Client: My target is a YCII-related domain-containing protein from the Terrabacteria group: MKYVLVFYGGGMPDTPAAQARVLKQWSRWYENLGKAVVDGGLPFSGRVNKIRDDGTSAKGPIGQRATGYAILDAQDLDKATRMARGCPILKSGGSIAVYETASMM

The starting antibody Fv is: VH: QVQLVQSGAEVKKPGASVKVSCKASGYTFTVYDINWMRQAPGQGLEWMGWINPYDGKTKYADKFQGRVTFTLDTSISTAYMELSRLRSDDTAVYYCARFDIFLLTVDYWGQGTLVTVSS VL: DVVMTQSPLSLPVTLGQPASISCRSSQSPVKGFPLGSFHWYLQKPGQSPQLLIYKVSNRFSGVPDRFSGSGSGTDFTLKISRVEAEDVGVYYCMQTLLLILTFGQGTKLEIK

Co-folded model of the target and the binder:
């Protein structure tokens, strides 16, 4: 099943050397997950619009501002959650929401 | 000025081991992984794996797993590749190259080290 | 396991004329940072490989602007607008995916 990870908070350190170390940690986390990585995702730019139920729009998120995403393949929600616990963003003070997708039958 | 200087050519018999050095200069050694490639005479490039000088972690290509070992001496900014149980088809030029995570590729290469395996 | 297929494998070109080299990967290497991307290298006769193009279309430092890269999905192209004598050598496409490097077979460019 596919699981959408939504990232919140976290940040990049100030120096290129420290940034390279963080990026290598992310690459290793994905390498350890291997074929389970459906989409390694991207950081969000910070620009976001919301569209209301009447079709009007405004700037800003719905709820807490997300900072990025990834998509994993896992057997169940508990397994996907265990995979997500390895994410480097947790060491940077960030957090992760793990959403289970539903079969459309 | 980024530079990777490798040790000189080697001639080995089948069954022996070889250790190639790669001395880095002109940058902060611990920031960039060292990747190893080889090229048999008249053939293409083949990736062997990498070593991360920051934490010593390695990745070996499946083909070389169990025969190749990457090591470091960070005090002299030098990486080493050791290939054991040499066969004649291990005759190749061996390269080290610096991996830049921001480019997602190797940017600077050593000059290459010819290893000849013959009986 | 990713397979990189270059075309053509041999490319004779008249001096001053354009050249084009294609590369196809068995799966897309461009999956966002830091997962992977696509690159081009030149190995001149008797030399080490040198980086030409990184991340599909970016010229590496010192690479002349007659070299350009393009592509998306699994199909990538290197173009030389006007071939010069110094461009002789073997061109390799290369993919980085999850810190694993995979090279194409090479394309030998020669002046005819």
């Amino acid at each position: 099943m596919k699981y959408v990870l939504v990232f919140y908070g976290g940040g990049m350190p100030d120096t290129p050397a420290a940034q390279a170390r963080v990026l290598k940690q992310w690459s290793r986390w994905y390498e350890n997950l291997g074929k389970a990585v459906v989409d390694g995702g991207l950081p969000f730019s910070g620009r976001v619009n919301k569209i209301r139920d009447d079709g009007t729009s405004a700037k800003g998120p719905i709820g807490q501002r997300a900072t990025g995403y990834a998509i994993l393949d896992a057997q169940d929600l508990d397994k996907a959650t265990r995979m997500a616990r390895g994410c480097p963003i947790l060491k940077s003070g960030g957090s992760i929401a793990v959403y289970e997708t539903a079969s459309m039958m | 000025q980024v530079q990777l200087v490798q040790s000189g050519a080697e001639v080995k018999k089948p069954g022996a081991s070889v250790k190639v050095s790669c001395k880095a200069s002109g940058y902060t050694f611990t920031v960039y992984d060292i990747n190893w490639m080889r090229q048999a005479p008249g053939q293409g490039l083949e990736w062997m794996g990498w070593i991360n000088p920051y934490d010593g972690k390695t990745k070996y290509a499946d083909k070389f797993q169990g025969r190749v070992t990457f090591t470091l001496d960070t005090s002299i900014s030098t990486a080493y590749m050791e290939l054991s149980r040499l066969r004649s088809d291990d005759t190749a030029v061996y390269y080290c190259a610096r991996f830049d995570i921001f480019l997602l590729t190797v940017d600077y290469w050593g000059q290459g080290t010819l290893v000849t395996v013959s009986s | 396991d990713v397979v990189m297929t270059q075309s053509p494998l041999s490319l004779p070109v008249t001096l001053g004329q354009p050249a084009s080299i294609s590369c196809r990967s068995s799966q897309s290497p461009v999956k966002g940072f830091p997962l992977g991307s696509f690159h081009w290298y030149l190995q001149k006769p008797g030399q080490s490989p040198q980086l030409l193009i990184y991340k599909v279309s970016n010229r590496f430092s010192g690479v002349p602007d007659r070299f350009s890269g393009s592509g998306s999905g699994t199909d990538f192209t290197l173009k030389i607008s006007r071939v010069e004598a110094e461009d002789v050598g073997v061109y390799y496409c290369m993919q980085t995916l999850l810190l694993i490097l995979t090279f194409g077979q090479g394309t030998k460019l020669e002046i005819k």

How does it sit?

Consultant: Every structure and outcome here is a computer prediction, not a measurement. Binder residues carry HC (heavy chain) or LC (light chain) and are numbered sequentially along each chain; unprefixed residues are the target's.

HC Ile101 and HC Phe102, in CDR-H3, rest against a helix around Ala20 and Leu23, and HC Tyr54 lies on Arg21. HC Asp33, HC Asp55 and HC Lys59 form salt bridges with Lys24, Arg28 and Glu31 respectively, and HC Lys57 also meets Arg28. The light chain covers Leu23, Ser27, Tyr30 and the loop residue Gly40.

Client: Is the candidate with HC Ile101Val and LC Leu99Thr a weaker or stronger partner?

Consultant: Weaker than the start, the prediction says. HC Ile101 contacts Ala20, Leu23 and Lys24, while LC Leu99, in CDR-L3, meets Ser27. The candidate cannot be placed reliably. Lost hydrophobic surface is a plausible cause, though this pair cannot show which substitution matters.

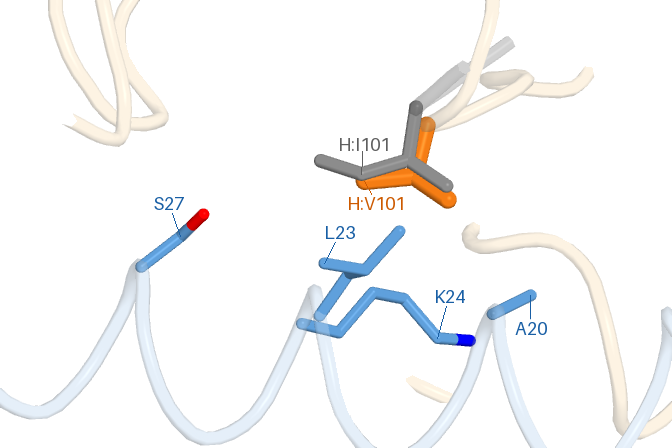
HC Ile101Val, with the old side chain gray, the new one orange, and target Ala20, Leu23, Lys24 and Ser27 blue. These views use one predicted model apiece and draw its polar contacts as dashes; some don't hold up in repeat predictions, and the text doesn't count them.

Client: Would HC Tyr54Val be a gain or a loss for binding?

Consultant: A predicted loss. This CDR-H2 ring offers Arg21 a broad face that a short, branched valine probably cannot supply, although the new pose is uncertain.

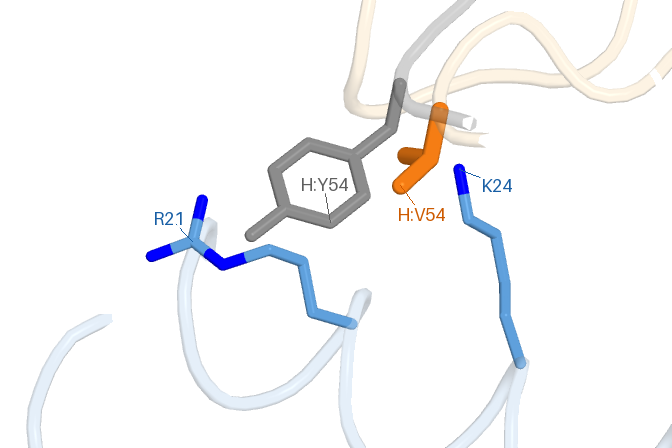
HC Tyr54Val with target Arg21 and Lys24.

Client: How does HC Asp55Asn compare with the start in affinity?

Consultant: Its computed affinity falls short. No dependable pose emerges, but asparagine keeps the shape and drops the charge, suggesting that the CDR-H2 salt bridge to Arg28 matters in this design.

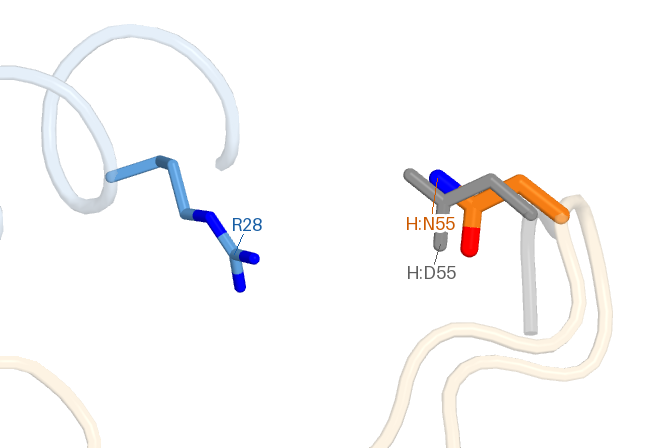
HC Asp55Asn with target Arg28.

Client: Does HC Lys57Asp improve complementarity?

Consultant: Yes, modelled binding improves, making this the current lead. The CDR-H2 lysine holds a positive charge beside Arg28, whereas aspartate forms a salt bridge, probably turning repulsion into attraction. HC Trp50 also settles against Lys24 and Arg28, and the HC Thr58 backbone hydrogen-bonds to Arg28. In exchange, HC Asp55 loses its bridge and HC Ile101 leaves Lys24.

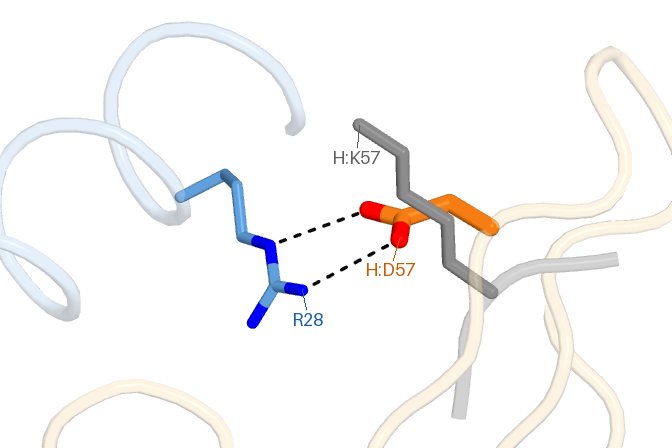
HC Lys57Asp with target Arg28.

Client: Would you expect LC Gly32Glu with LC Leu99Gly to destabilise the complex?

Consultant: No, I expect it to be stabilised, and both enter the current lead. LC position 32, in CDR-L1, only grazes the loop around Asp39 with either residue. LC Leu99 lies against Lys24 and Ser27, while glycine merely brushes Glu31. Backbone hydrogen bonds to Gly40 and Gly41 disappear, and HC Lys59 nears the like-charged Arg28, so the contacts do not explain the gain.

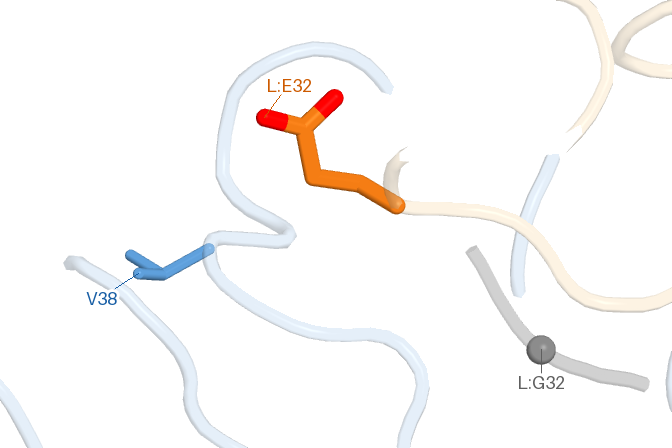
Overlay of LC Gly32Glu with target Val38.

Client: Does LC Leu35Asn make a weaker or stronger partner?

Consultant: Far weaker, by prediction. This CDR-L1 leucine has no consistent target contact in the current lead, and the candidate has no trustworthy pose, so contacts offer no explanation. The leucine may help shape its own loop.

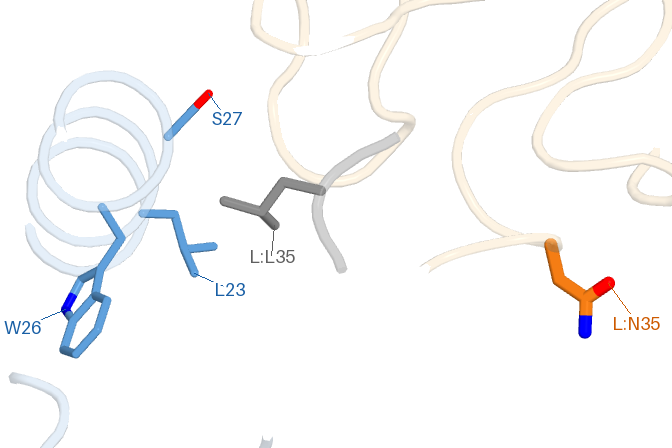
Overlay of LC Leu35Asn with target Leu23, Trp26 and Ser27.

Client: Would HC Ile101Val alone be a gain or a loss?

Consultant: A large predicted loss against the current lead. Isoleucine sits against Ala20 and Leu23, and valine is just one carbon smaller. Its placement is unresolved, but I infer that this nonpolar patch needs the extra reach.

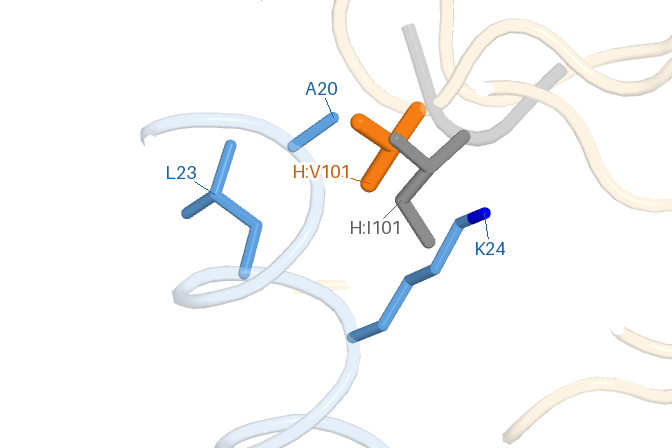
HC Ile101Val with target Ala20, Leu23 and Lys24.

Client: I would like to know how LC Pro34His with LC Gly99Tyr compares in affinity.

Consultant: It is computed to fall far short of the current lead. LC Pro34, in CDR-L1, rests on Tyr30, and LC Gly99 skims Glu31. Bulkier rings might crowd the helix or reshape the binder's loops, but there is no reliable pose, and either substitution could be responsible.

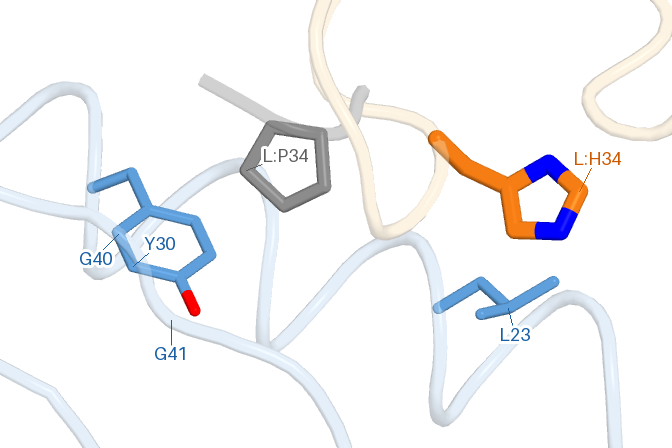
Overlay of LC Pro34His with target Leu23, Tyr30, Gly40 and Gly41.

Client: Do HC Asp33Ser and LC Val56Ala improve complementarity?

Consultant: No, predicted binding worsens sharply, and the pose is unclear. Serine cannot keep the CDR-H1 salt bridge to Lys24. That seems the likelier cause, since LC Val56, in CDR-L2, has no lasting target contact, though it could have a structural role.

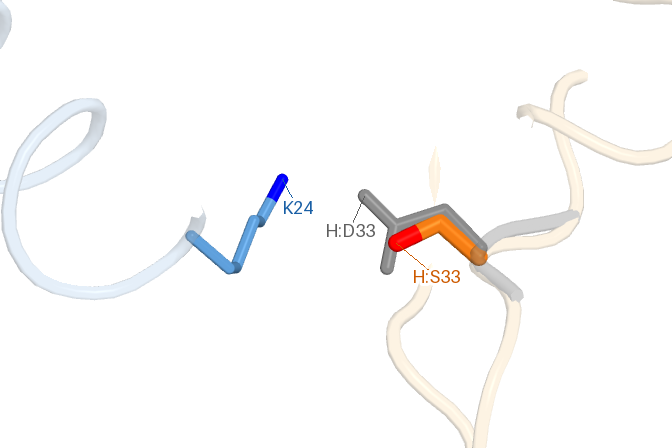
Overlay of HC Asp33Ser with target Lys24.

Client: Would you expect LC Pro34Ala to destabilise the complex?

Consultant: Yes, the modelled complex is less stable. Proline lies against Tyr30, while alanine only grazes Leu23 and Ser27. HC Lys59 replaces LC Leu98 against Glu31, and LC Phe33 reaches Pro43. Those shifts suggest that proline's rigidity helps position the loop.

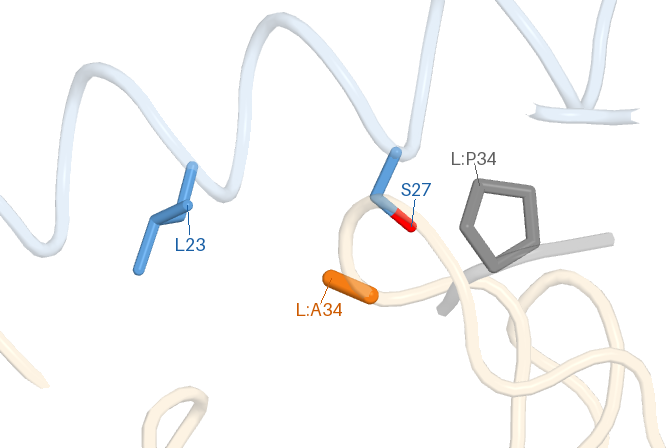
Overlay of LC Pro34Ala with target Leu23 and Ser27.

Client: Is the candidate with HC Asn52Asp and LC Glu32Gly a weaker or stronger partner?

Consultant: Stronger, the prediction suggests, so it becomes the current lead. In CDR-H2, HC Asn52 hardly reaches Lys24, whereas aspartate forms salt bridges with Arg21, Lys24 and Arg28. HC Asp33 adds a bridge to Arg28, and the HC Val31 backbone hydrogen-bonds to Lys24.

The restored LC Gly32 still only skims the target loop, but the backbone bond between LC Lys31 and Gly40 returns. HC Trp50 leaves Lys24, and LC Pro34 leaves Tyr30. Charge matching and backbone freedom may both help, but their shares cannot be separated.

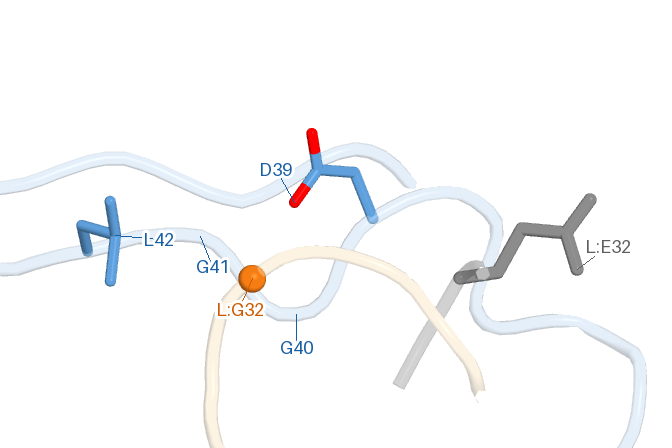
Overlay of LC Glu32Gly with target Asp39, Gly40, Gly41 and Leu42.

Client: How does HC Asp57Gln with LC Lys31Gln compare in affinity?

Consultant: It closely matches the current lead in predicted affinity, and is not carried forward. HC Gln57 trades the Arg28 salt bridge for a glancing contact. In CDR-L1, LC Gln31 keeps the lysine's Asp39 contact and backbone bond to Gly40. With other aspartates now engaging Arg28, avoiding positive charge at HC position 57 may be enough.

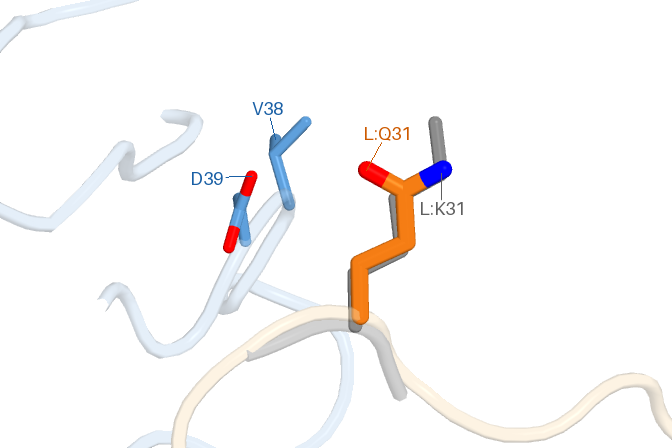
LC Lys31Gln with target Val38 and Asp39.

Client: Do HC Asp52Ser and LC Phe33Tyr improve complementarity?

Consultant: No, computed binding worsens. Serine gives up the bridges to Arg21, Lys24 and Arg28, and HC Asp33 loses Arg28 too. LC Phe33, in CDR-L1, nestles among Leu23, Trp26, Ser27, Tyr30 and Gly40, with a backbone bond to Gly41; tyrosine lies against Val37 instead. The lost charge, a poorly accommodated hydroxyl, or both could account for it.

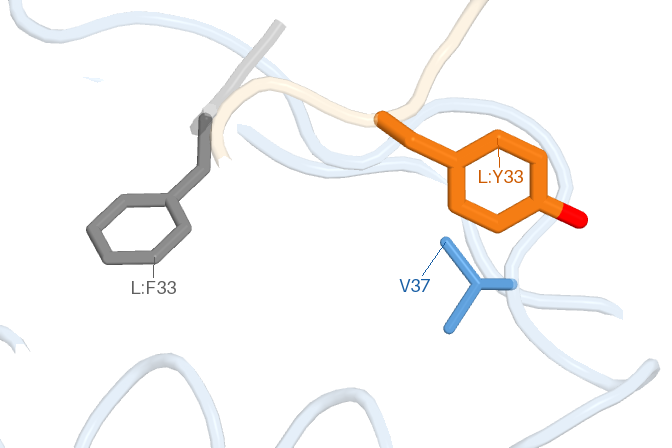
Overlay of LC Phe33Tyr with target Val37.

Client: Would LC Gly32Arg with LC Phe33Asp destabilise the complex?

Consultant: Yes, that is the prediction. Arginine adds hydrogen bonds to the backbone of Gly34 and Val37, and HC Lys59 bridges to Glu31. However, aspartate retains only a faint Tyr30 contact, and LC Leu35 leaves Tyr30. The new polar contacts probably cannot repay the lost aromatic packing.

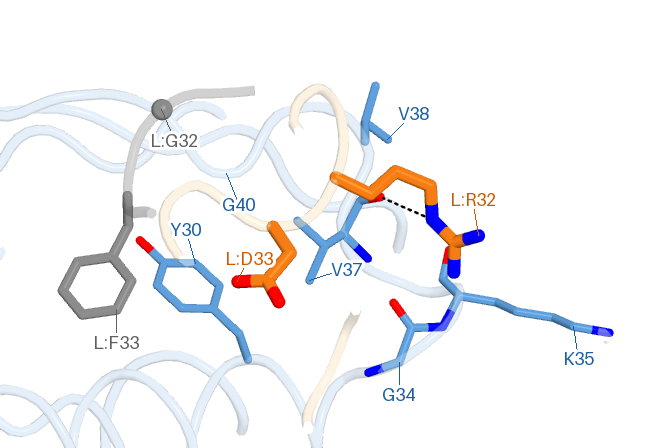
Overlay of LC Gly32Arg and LC Phe33Asp with target Tyr30, Gly34, Val37 and Gly40.

Client: Would HC Asp55Tyr with HC Phe102Leu be a gain or a loss?

Consultant: A loss in modelled binding. HC Asp55 has no regular partner in the current lead, and tyrosine gains a hydrogen bond to Gln25. But HC Phe102 spans Gln19, Ala20 and Leu23, while leucine just brushes Leu23. I suspect the missing ring, though neither substitution appears alone.

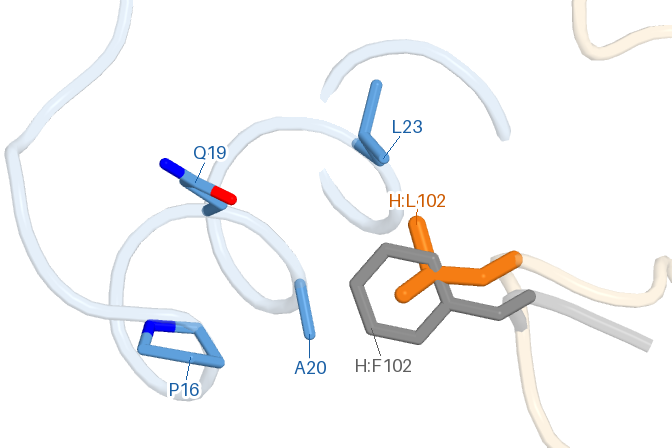
HC Phe102Leu with target Pro16, Gln19, Ala20 and Leu23.

Client: How does HC Asp33Gln with LC Leu35Arg compare in affinity?

Consultant: It is predicted to fall short of the current lead. Glutamine loses the bridges to Lys24 and Arg28, and HC Asp52 also loses Arg28, although HC Asp57 picks up Lys24. LC Leu35 rests on Tyr30 in the current lead, while arginine finds no stable partner. Either loss could contribute.

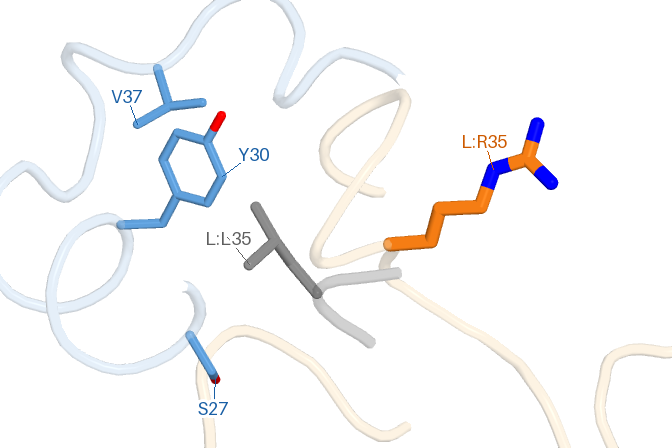
LC Leu35Arg with target Ser27, Tyr30 and Val37.

Client: Which design ranks highest overall?

Consultant: The one that differs from the start by HC Asn52Asp, HC Lys57Asp and LC Leu99Gly: VH: QVQLVQSGAEVKKPGASVKVSCKASGYTFTVYDINWMRQAPGQGLEWMGWIDPYDGDTKYADKFQGRVTFTLDTSISTAYMELSRLRSDDTAVYYCARFDIFLLTVDYWGQGTLVTVSS VL: DVVMTQSPLSLPVTLGQPASISCRSSQSPVKGFPLGSFHWYLQKPGQSPQLLIYKVSNRFSGVPDRFSGSGSGTDFTLKISRVEAEDVGVYYCMQTLLGILTFGQGTKLEIK

Its predicted binding is far better than the start's, with moderate confidence in the modelled interface.

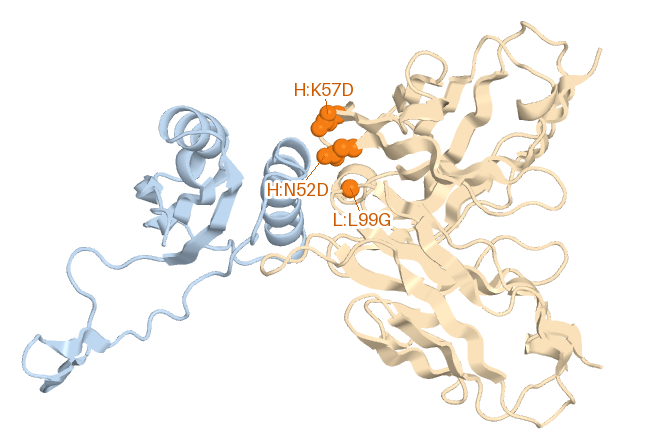
The whole final complex, with the target pale blue, the binder pale orange and side chains that differ from the start as orange spheres.

Client: What does this target want from a binder?

Consultant: The predictions favor acidic side chains facing the basic stripe of Arg21, Lys24 and Arg28, with aspartates at HC positions 33, 52 and 57. Glutamine appears tolerable at HC position 57 once the other two are present.

They also favor substantial hydrophobic side chains around Leu23, with HC Ile101 and HC Phe102 toward Ala20, and LC Phe33 toward Trp26 and Tyr30. HC Tyr54, LC Pro34 and LC Leu35 are worth keeping. The top design has glycines at LC positions 32 and 99, though the evidence for them comes only from paired substitutions.

The predictions argue against placing lysine at HC position 57, neutralising the central aspartates, trimming the CDR-H3 side chains, or making the hydrophobic CDR-L1 residues polar.